# Mutating a nanobody against a YybH family protein

The target is a YybH family protein from Hyphomicrobium.

Target sequence: MADFQDFAAQWDRLFNAGDLSKLETLYASGASVIPAGGAPAKGPSEIGKFFAGVRSNGLTRHEIAVKSLAERGDTVVATGTWALSGANSAGEAQAFGGNWVNVLGREGDAWKILLHTWN

Starting nanobody, numbered sequentially along the chain: QVQLVESGGGLVQAGGSLRLSCAASGSTSSIFEVGWYRQAPGKERELVAAILIDFGLYYYADSVKGRFTISRDNAKNTVYLQMNSLKPEDTAVYYCAADDQRRRTIYWGQGTQVTVSS

Structure prediction before any mutation:
Amino acid sequence: MADFQDFAAQWDRLFNAGDLSKLETLYASGASVIPAGGAPAKGPSEIGKFFAGVRSNGLTRHEIAVKSLAERGDTVVATGTWALSGANSAGEAQAFGGNWVNVLGREGDAWKILLHTWN
Amino acid sequence: QVQLVESGGGLVQAGGSLRLSCAASGSTSSIFEVGWYRQAPGKERELVAAILIDFGLYYYADSVKGRFTISRDNAKNTVYLQMNSLKPEDTAVYYCAADDQRRRTIYWGQGTQVTVSS
């Protein structure tokens, strides 16, 4: 739990800072991000572009909470809640939120996201 | 310039359903967020539902959760609001709005009237 809390905090810091090139490194080479009702983004480069698109719509403040972990060998299934906020073109606050799932594996000594989806 | 045309409004009895459509035309390639707003007589306009197209981000006002569904036809520049289990308090003019963050502009449709009779 504590190790994964640090990983989750790192994801938030990188997204919130707009450091998407480093955010991409948290994903495995064959990883998928599957937005609710949208096409998968496959591989770190597409995933980085996906999150760049989110930020370009004014949604730049992200906060996640880790709620559960299930370990099976070198694989972790993590779930939790997320909130994402920013301002629309008129400067009015807007906020989104939901539940997320990450499936993680190891690449060497590093955790990597294999699958990331939410509702 | 982006133009939005709403359709699908009308008169319906309580408990009924309507599907609103918002067709977008013009320079739409930088439009990634579409929202439905409503304004009842004597009230302020309120956001009812929103979608960031292709990003899996959805918003619903508490008063419509479980009854209304926003969706997009991937083959068309059209966003829908499916409105089920309609109540008299849903009576309002419904507006489609498209947020273009690159141009820092929100485009509005002309509105479509929804009237729910008891």

All structures and changes in binding described here come from computational prediction, and none has been measured in the laboratory.

## The edges of the interface

The R104N mutant looks like a step backward in predicted binding from the starting nanobody, which serves as the first reference. Arg104, in the binder's CDR3, only grazes target Ser89, yet with asparagine there the binder cannot be placed reliably. So light a contact does not explain the loss, and arginine stays.

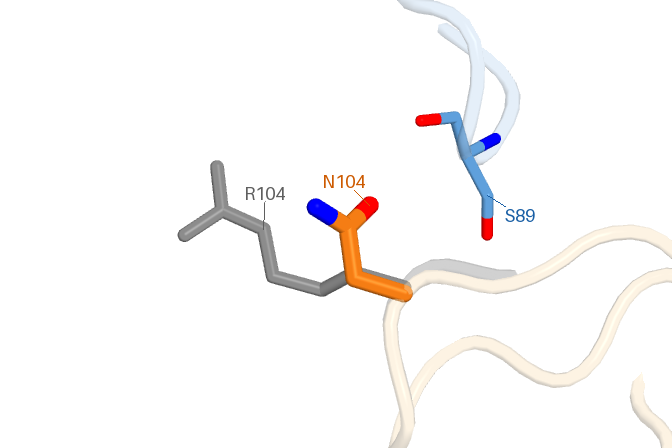
R104N near target Ser89, with the mutant laid onto the reference pose, the old side chain gray, the new one orange and the target blue. Each close-up shows one of several predicted models, with close polar atoms joined by dashes; only those that persist from model to model count as bonds in the text.

When it comes to D54E, predicted binding gets much better. Position 54 lies in CDR2, and both aspartate and glutamate merely brush target Pro35 and Phe50. The mutation keeps the negative charge and adds one methylene group, but the contacts give no reason for so large a gain. This mutant becomes the reference.

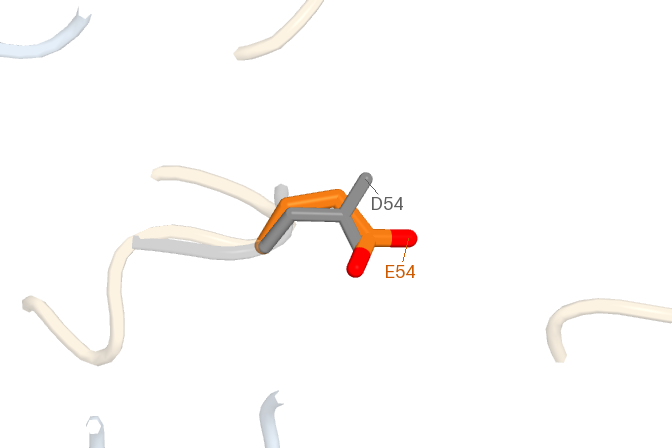
Close-up of D54E, with no target residue near enough to be drawn.

## The middle of CDR2 and the flanks of CDR3

With G56S/L57Y in place, the binder is predicted to fall far short of the reference. In the reference, the backbone of binder Gly56 hydrogen-bonds to target Trp118, while binder Leu57 rests against Trp82, Leu84 and Phe96 on the target's strands. The mutant has no dependable pose. Glycine permits backbone angles that other residues resist, so serine may distort the loop, but either mutation could be responsible.

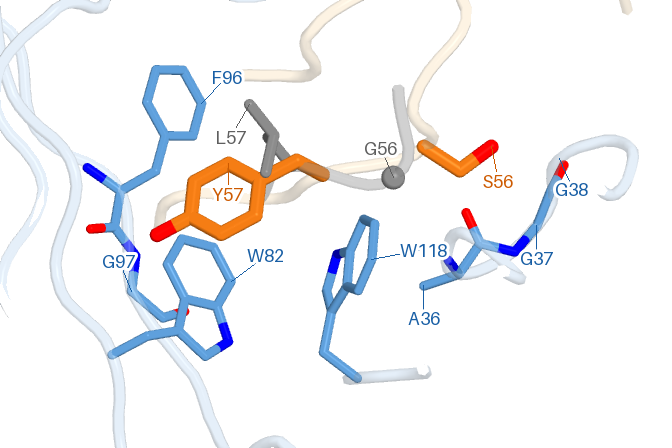
G56S/L57Y laid onto the reference pose, near target Ala36, Gly37, Gly38, Trp82, Phe96 and Trp118.

When F55W/L57Y is modeled, the complex is strongly destabilized. Binder Phe55 normally lies against Phe50, Gly53 and Val54 of a target helix, where the small glycine lets a flat ring approach closely. Enlarging two nearby side chains may crowd this region, although the mutant's placement is too uncertain to show it. The reference is retained.

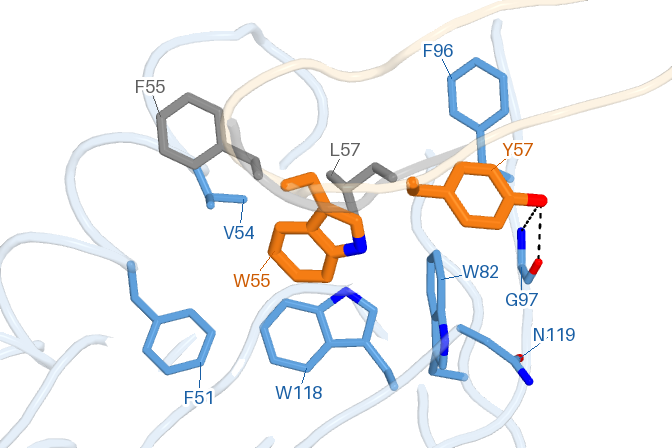
F55W/L57Y with target residues including Phe51, Val54, Trp82, Phe96 and Trp118.

D99H/T105V, in CDR3, brings predicted binding far below that of the reference. Binder Asp99 sits against target Asn88 and Ser89 and hydrogen-bonds to the serine, including its backbone, whereas binder Thr105 just reaches Ser89. No convincing pose emerges for the mutant. Loss of the carboxylate, a good hydrogen-bond acceptor, is the likelier cause, though the pair does not isolate it.

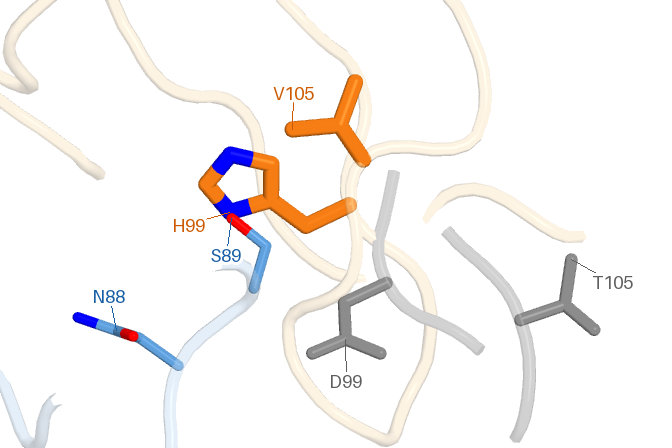
D99H/T105V beside target Asn88 and Ser89.

## CDR1 and CDR2 against the helix and strands

Between E33Q/L57Y and the reference, the predicted advantage goes to the mutant. In the binder's CDR1, Glu33 makes only glancing contact with target Gln94 and Phe96 in the reference, whereas Gln33 hydrogen-bonds to Gln94. Binder Tyr57 keeps the leucine's contacts with target Trp82, Leu84 and Phe96 and extends to Val54 and Trp118, plausibly filling this hydrophobic patch more completely.

Either mutation may contribute, and both are carried into the new reference. Since tyrosine can be accommodated here, suspicion for the earlier losses shifts toward G56S and F55W.

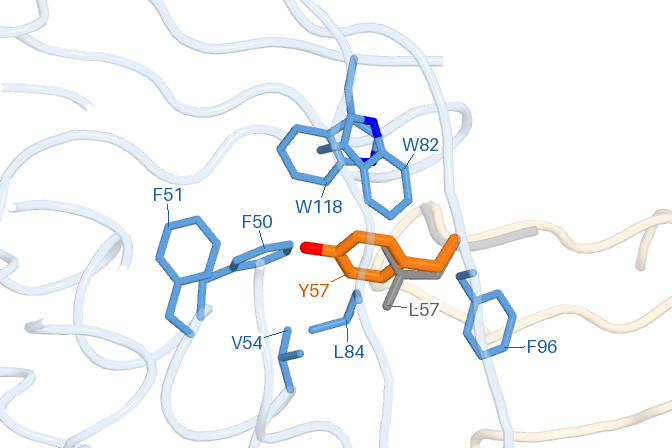
L57Y among target Phe50, Phe51, Val54, Trp82, Leu84, Phe96 and Trp118.

The F55W/T105V mutant looks like a long step backward in the predictions. Binder Trp55 meets the same target residues as phenylalanine, Phe50, Gly53 and Val54, and binder Val105 remains at the fringe of target Ser89. Elsewhere, binder Leu52 trades target Asn57 for Phe96, and binder Asp99 loses target Asn88. The larger ring may nudge the whole nanobody without finding new partners, but the valine cannot be excluded as a cause.

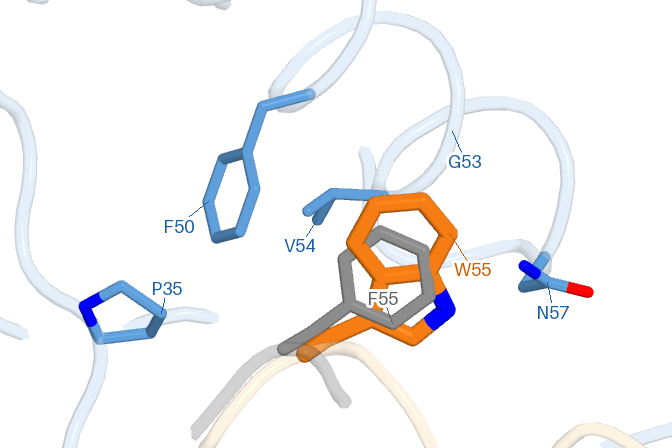
F55W with target Pro35, Phe50, Gly53, Val54 and Asn57.

For Y59S, predicted binding gets better. Binder Tyr59, in CDR2, leans against target Phe96. Serine preserves that contact and adds a hydrogen bond to the backbone of target Ala95. Its short side chain seems to put a hydroxyl where the strand can use it, so the aromatic ring appears dispensable. The mutant becomes the reference.

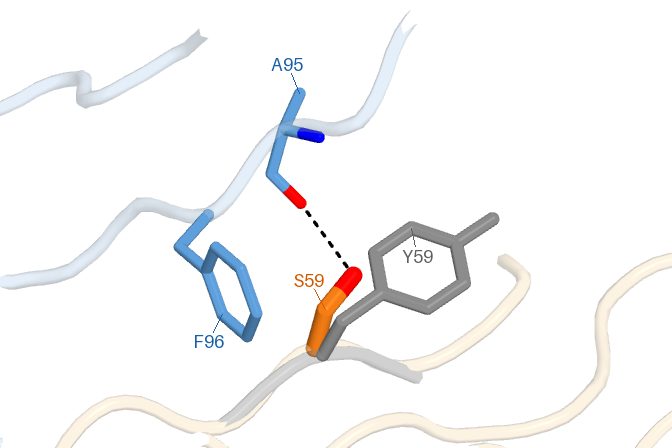
Y59S beside target Ala95 and Phe96.

## The polar contacts of CDR3 and the aromatic patch

With D100S in place, the binder is expected to underperform the reference by a wide margin. Binder Asp100 hardly contacts target Ser89, while Ser100 forms a hydrogen bond to it through its own backbone, and binder Gln101 also gains a bond to Ser89. However, Gln101 loses its bond to the backbone of target Asn57, binder Leu52 leaves that asparagine, and binder Asp99 leaves target Asn88. Aspartate may help hold CDR3 in a productive shape, so it matters more than its own contacts suggest.

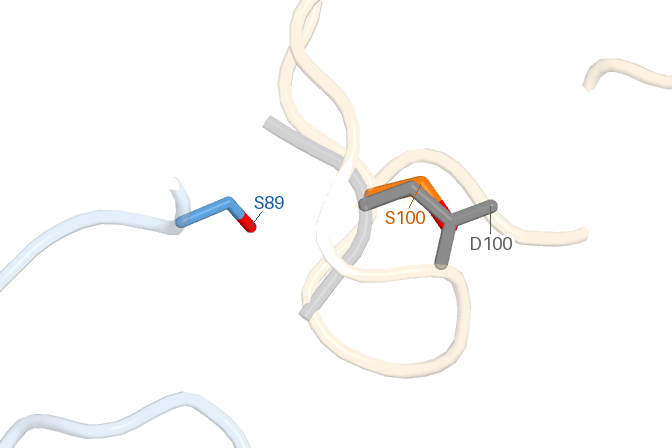
D100S next to target Ser89.

Modeling Y57W destabilizes the complex greatly. Binder Tyr57 spans target Val54, Trp82, Leu84, Phe96 and Trp118, but the tryptophan mutant finds no trustworthy pose. A site that accepts leucine and tyrosine may lack room for the wider indole ring. Tyrosine stays.

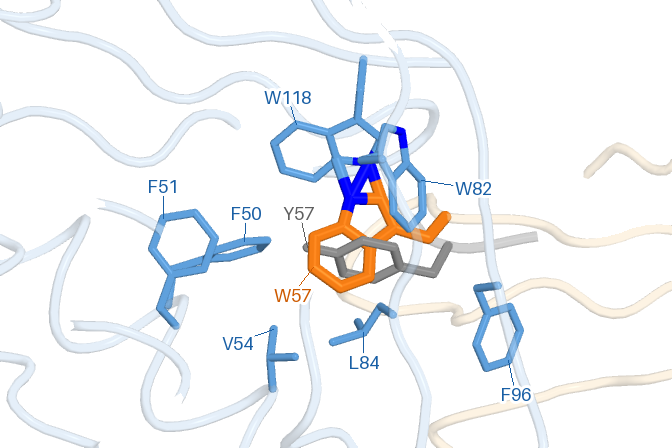
Y57W among target Phe50, Phe51, Val54, Trp82, Leu84, Phe96 and Trp118.

G56Y/D99V sends predicted binding sharply down from the reference. Binder Tyr56 lies against Gly37 and Gly38 in a target loop, and the backbone hydrogen bond to target Trp118 disappears. Binder Val99 still touches target Asn88, but its hydrocarbon side chain cannot reproduce the aspartate's bonds to Ser89. Binder Gln101 also shifts from target Asn57 to the backbone of target Ser56. Polar anchors are lost in both CDRs, and the blame cannot be divided between the mutations.

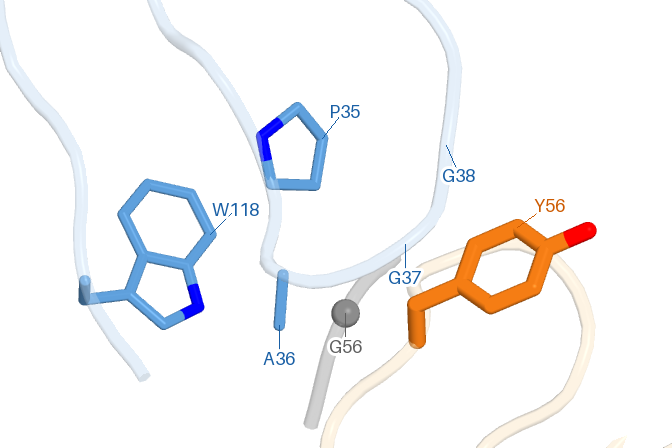
G56Y with target Pro35, Ala36, Gly37, Gly38 and Trp118.

Comparing Y57T/T105N with the reference, the prediction heavily favors the reference. Binder Thr57 retains target Trp82 and Phe96 but no longer reaches Val54, Leu84 or Trp118, while binder Asn105 stays marginal to target Ser89. Binder Phe55 moves toward target Trp82 and Leu84, and binder Gly56 loses its bond to target Trp118. The pattern suggests that CDR2 slumps into space vacated by the tyrosine, although T105N may also contribute.

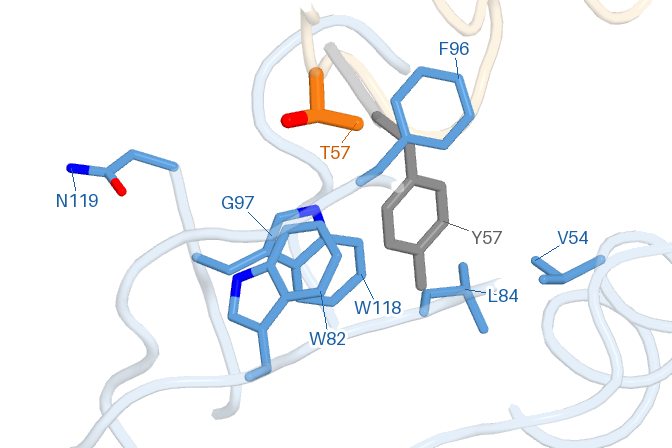
Y57T with target residues including Val54, Trp82, Leu84, Phe96 and Trp118.

The D99S/Q101V mutant looks like a major setback for predicted binding. In the reference, binder Gln101 bridges the target's helix and a strand by hydrogen-bonding to the backbones of Asn57 and Ala87, while binder Asp99 holds target Ser89. Valine has no polar side-chain group, and serine is shorter than aspartate and uncharged. The pose becomes uncertain, consistent with the loss of this network, though neither mutation is tested alone.

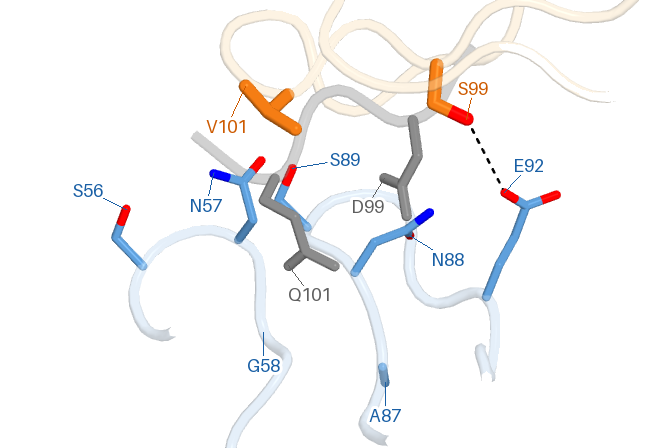
D99S/Q101V near target residues including Asn57, Ala87, Asn88 and Ser89.

As for E54P/Y58K, predicted binding gets much worse, and the binder has no well-defined placement. Both CDR2 positions are peripheral in the reference: Glu54 skims target Pro35, Gly38 and Phe50, and Tyr58 skims target Ala36, Gly37, Phe96 and Gly97. Proline restricts the backbone, and the pair makes the loop more positive. Either effect could matter, but these faint contacts do not settle the question.

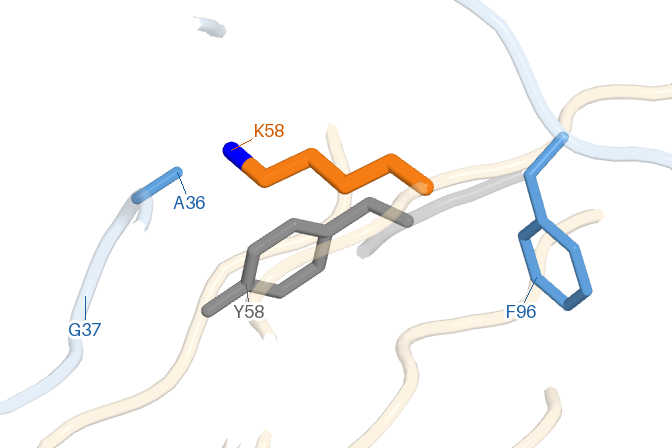
Y58K near target Ala36, Gly37 and Phe96.

## Around target Asn57 and the neighboring hydrophobic surface

With L52A in place, the binder appears to underperform the reference in modeled binding. Leu52, in CDR2, nestles against target Asn57 and Leu59. Alanine gives up both and touches target Phe96 instead, while binder Asp99 loses target Asn88. A methyl group is probably too short to cover the surface that leucine buries, and leucine is kept.

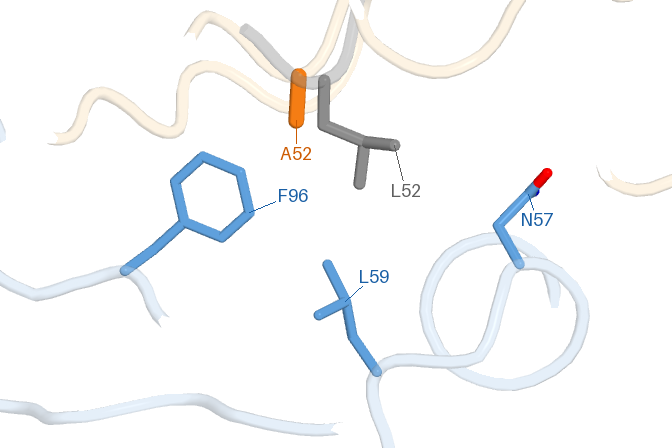
L52A with target Asn57, Leu59 and Phe96.

When F32W is modeled, the complex is severely destabilized. Phe32, in CDR1, lies against Asn57 of the target helix, and tryptophan does the same. The extra bulk finds no new partner, but the contacts do not account for the size of the loss.

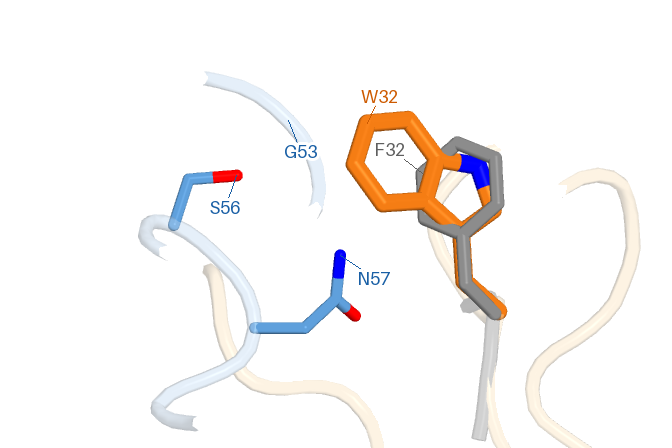
F32W beside target Gly53, Ser56 and Asn57.

L52S lowers predicted binding relative to the reference. Binder Ser52 makes no consistent contact with the target. Binder Tyr57 turns toward target Asn57 and Leu59, the leucine's former partners, and abandons target Val54, Trp82 and Leu84. Leucine may therefore both cover its own patch and help keep the tyrosine in position.

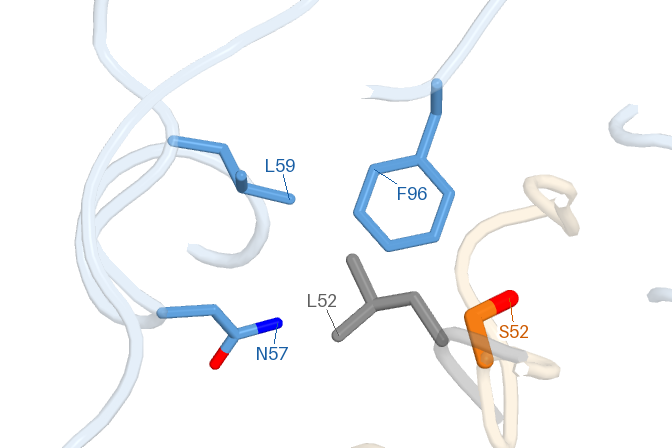
L52S with target Asn57, Leu59 and Phe96.

Between L52R and the reference, the predicted advantage lies overwhelmingly with the reference. Binder Arg52 hydrogen-bonds to target Asn57, including its backbone, and lies along target Leu59 and Phe96. Yet binder Gln101 loses its own bond to that backbone, binder Ala50 loses target Phe96, and binder Asp99 loses target Asn88. Arginine seems to displace existing interactions while bringing a charge into partly hydrophobic surroundings. Taken with alanine and serine, this points to a medium-sized nonpolar residue at position 52.

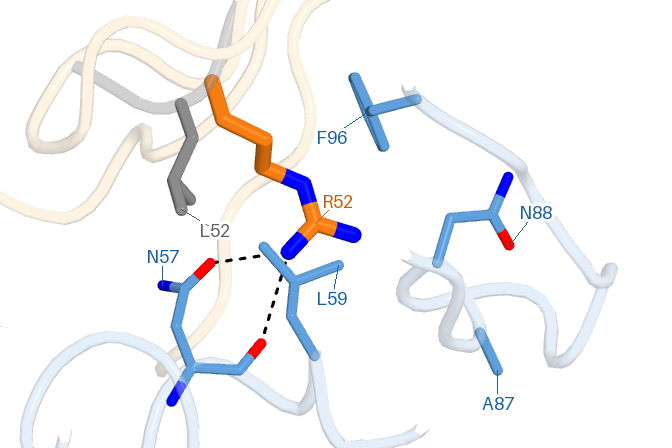
L52R with target Asn57, Leu59, Ala87, Asn88 and Phe96.

The Y57W/R104K mutant looks far weaker than the reference in the predictions and cannot be positioned with confidence. It replaces binder Tyr57 in the patch around target Trp82 and Phe96, along with binder Arg104 at the margin of target Ser89. Y57W alone already produces a large predicted loss, so the result says little about lysine except that it offers no rescue.

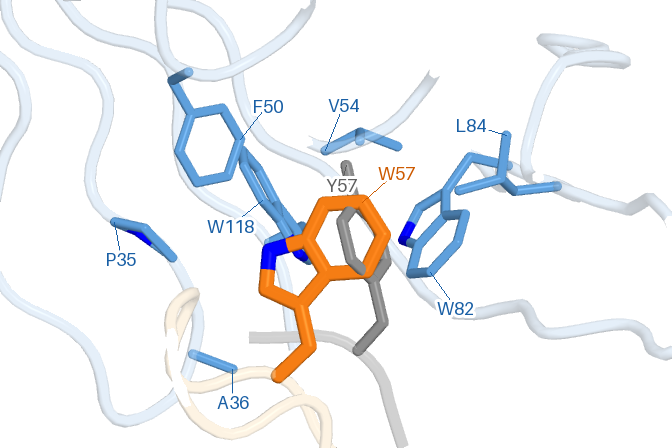
Y57W with target Pro35, Ala36, Phe50, Val54, Trp82, Leu84 and Trp118.

## The interface as a whole

The best design carries E33Q/D54E/L57Y/Y59S. It is predicted to bind far better than the starting nanobody, and its interface is modeled with confidence.

Its sequence is: QVQLVESGGGLVQAGGSLRLSCAASGSTSSIFQVGWYRQAPGKERELVAAILIEFGYYSYADSVKGRFTISRDNAKNTVYLQMNSLKPEDTAVYYCAADDQRRRTIYWGQGTQVTVSS

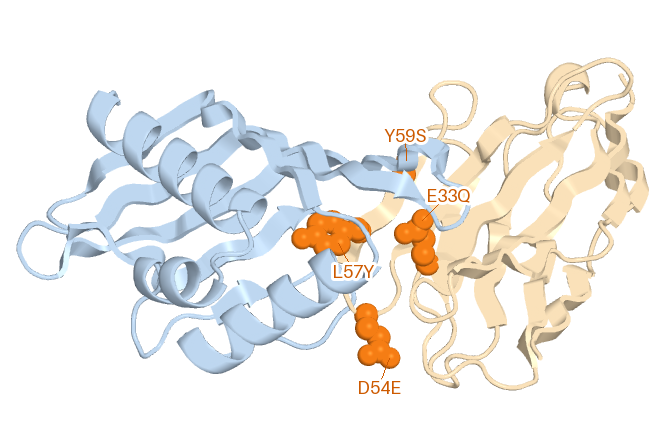
The whole final complex, with the target pale blue, the binder pale orange and the side chains that differ from the start shown as orange spheres.

The predictions favor a closely fitted hydrophobic core built by CDR2. Binder Tyr57 covers the patch formed by target Val54, Trp82, Leu84, Phe96 and Trp118, and binder Phe55 lies along the target helix at Phe50, Gly53 and Val54. Binder Leu52 and Phe32 flank target Asn57. Glycine at binder position 56 keeps a backbone hydrogen bond to target Trp118.

Around this core, the models favor polar side chains of the right reach: binder Gln33 for target Gln94, binder Ser59 for the backbone of target Ala95, binder Asp99 for target Ser89, and binder Gln101 for the backbones of target Asn57 and Ala87. Several of these preferences rest on paired mutations and are correspondingly less certain. The binder's Glu54, Asp100 and Arg104 are also preferred over the alternatives tested singly, despite making little direct contact.

The predictions argue against tryptophan at binder positions 32 and 57, and probably 55, against a small or positively charged residue at 52, and against mutants that replace Gly56 or disturb the hydrogen bonds of CDR3. A new contact is of little use on this target if it displaces those that already hold the loops in place.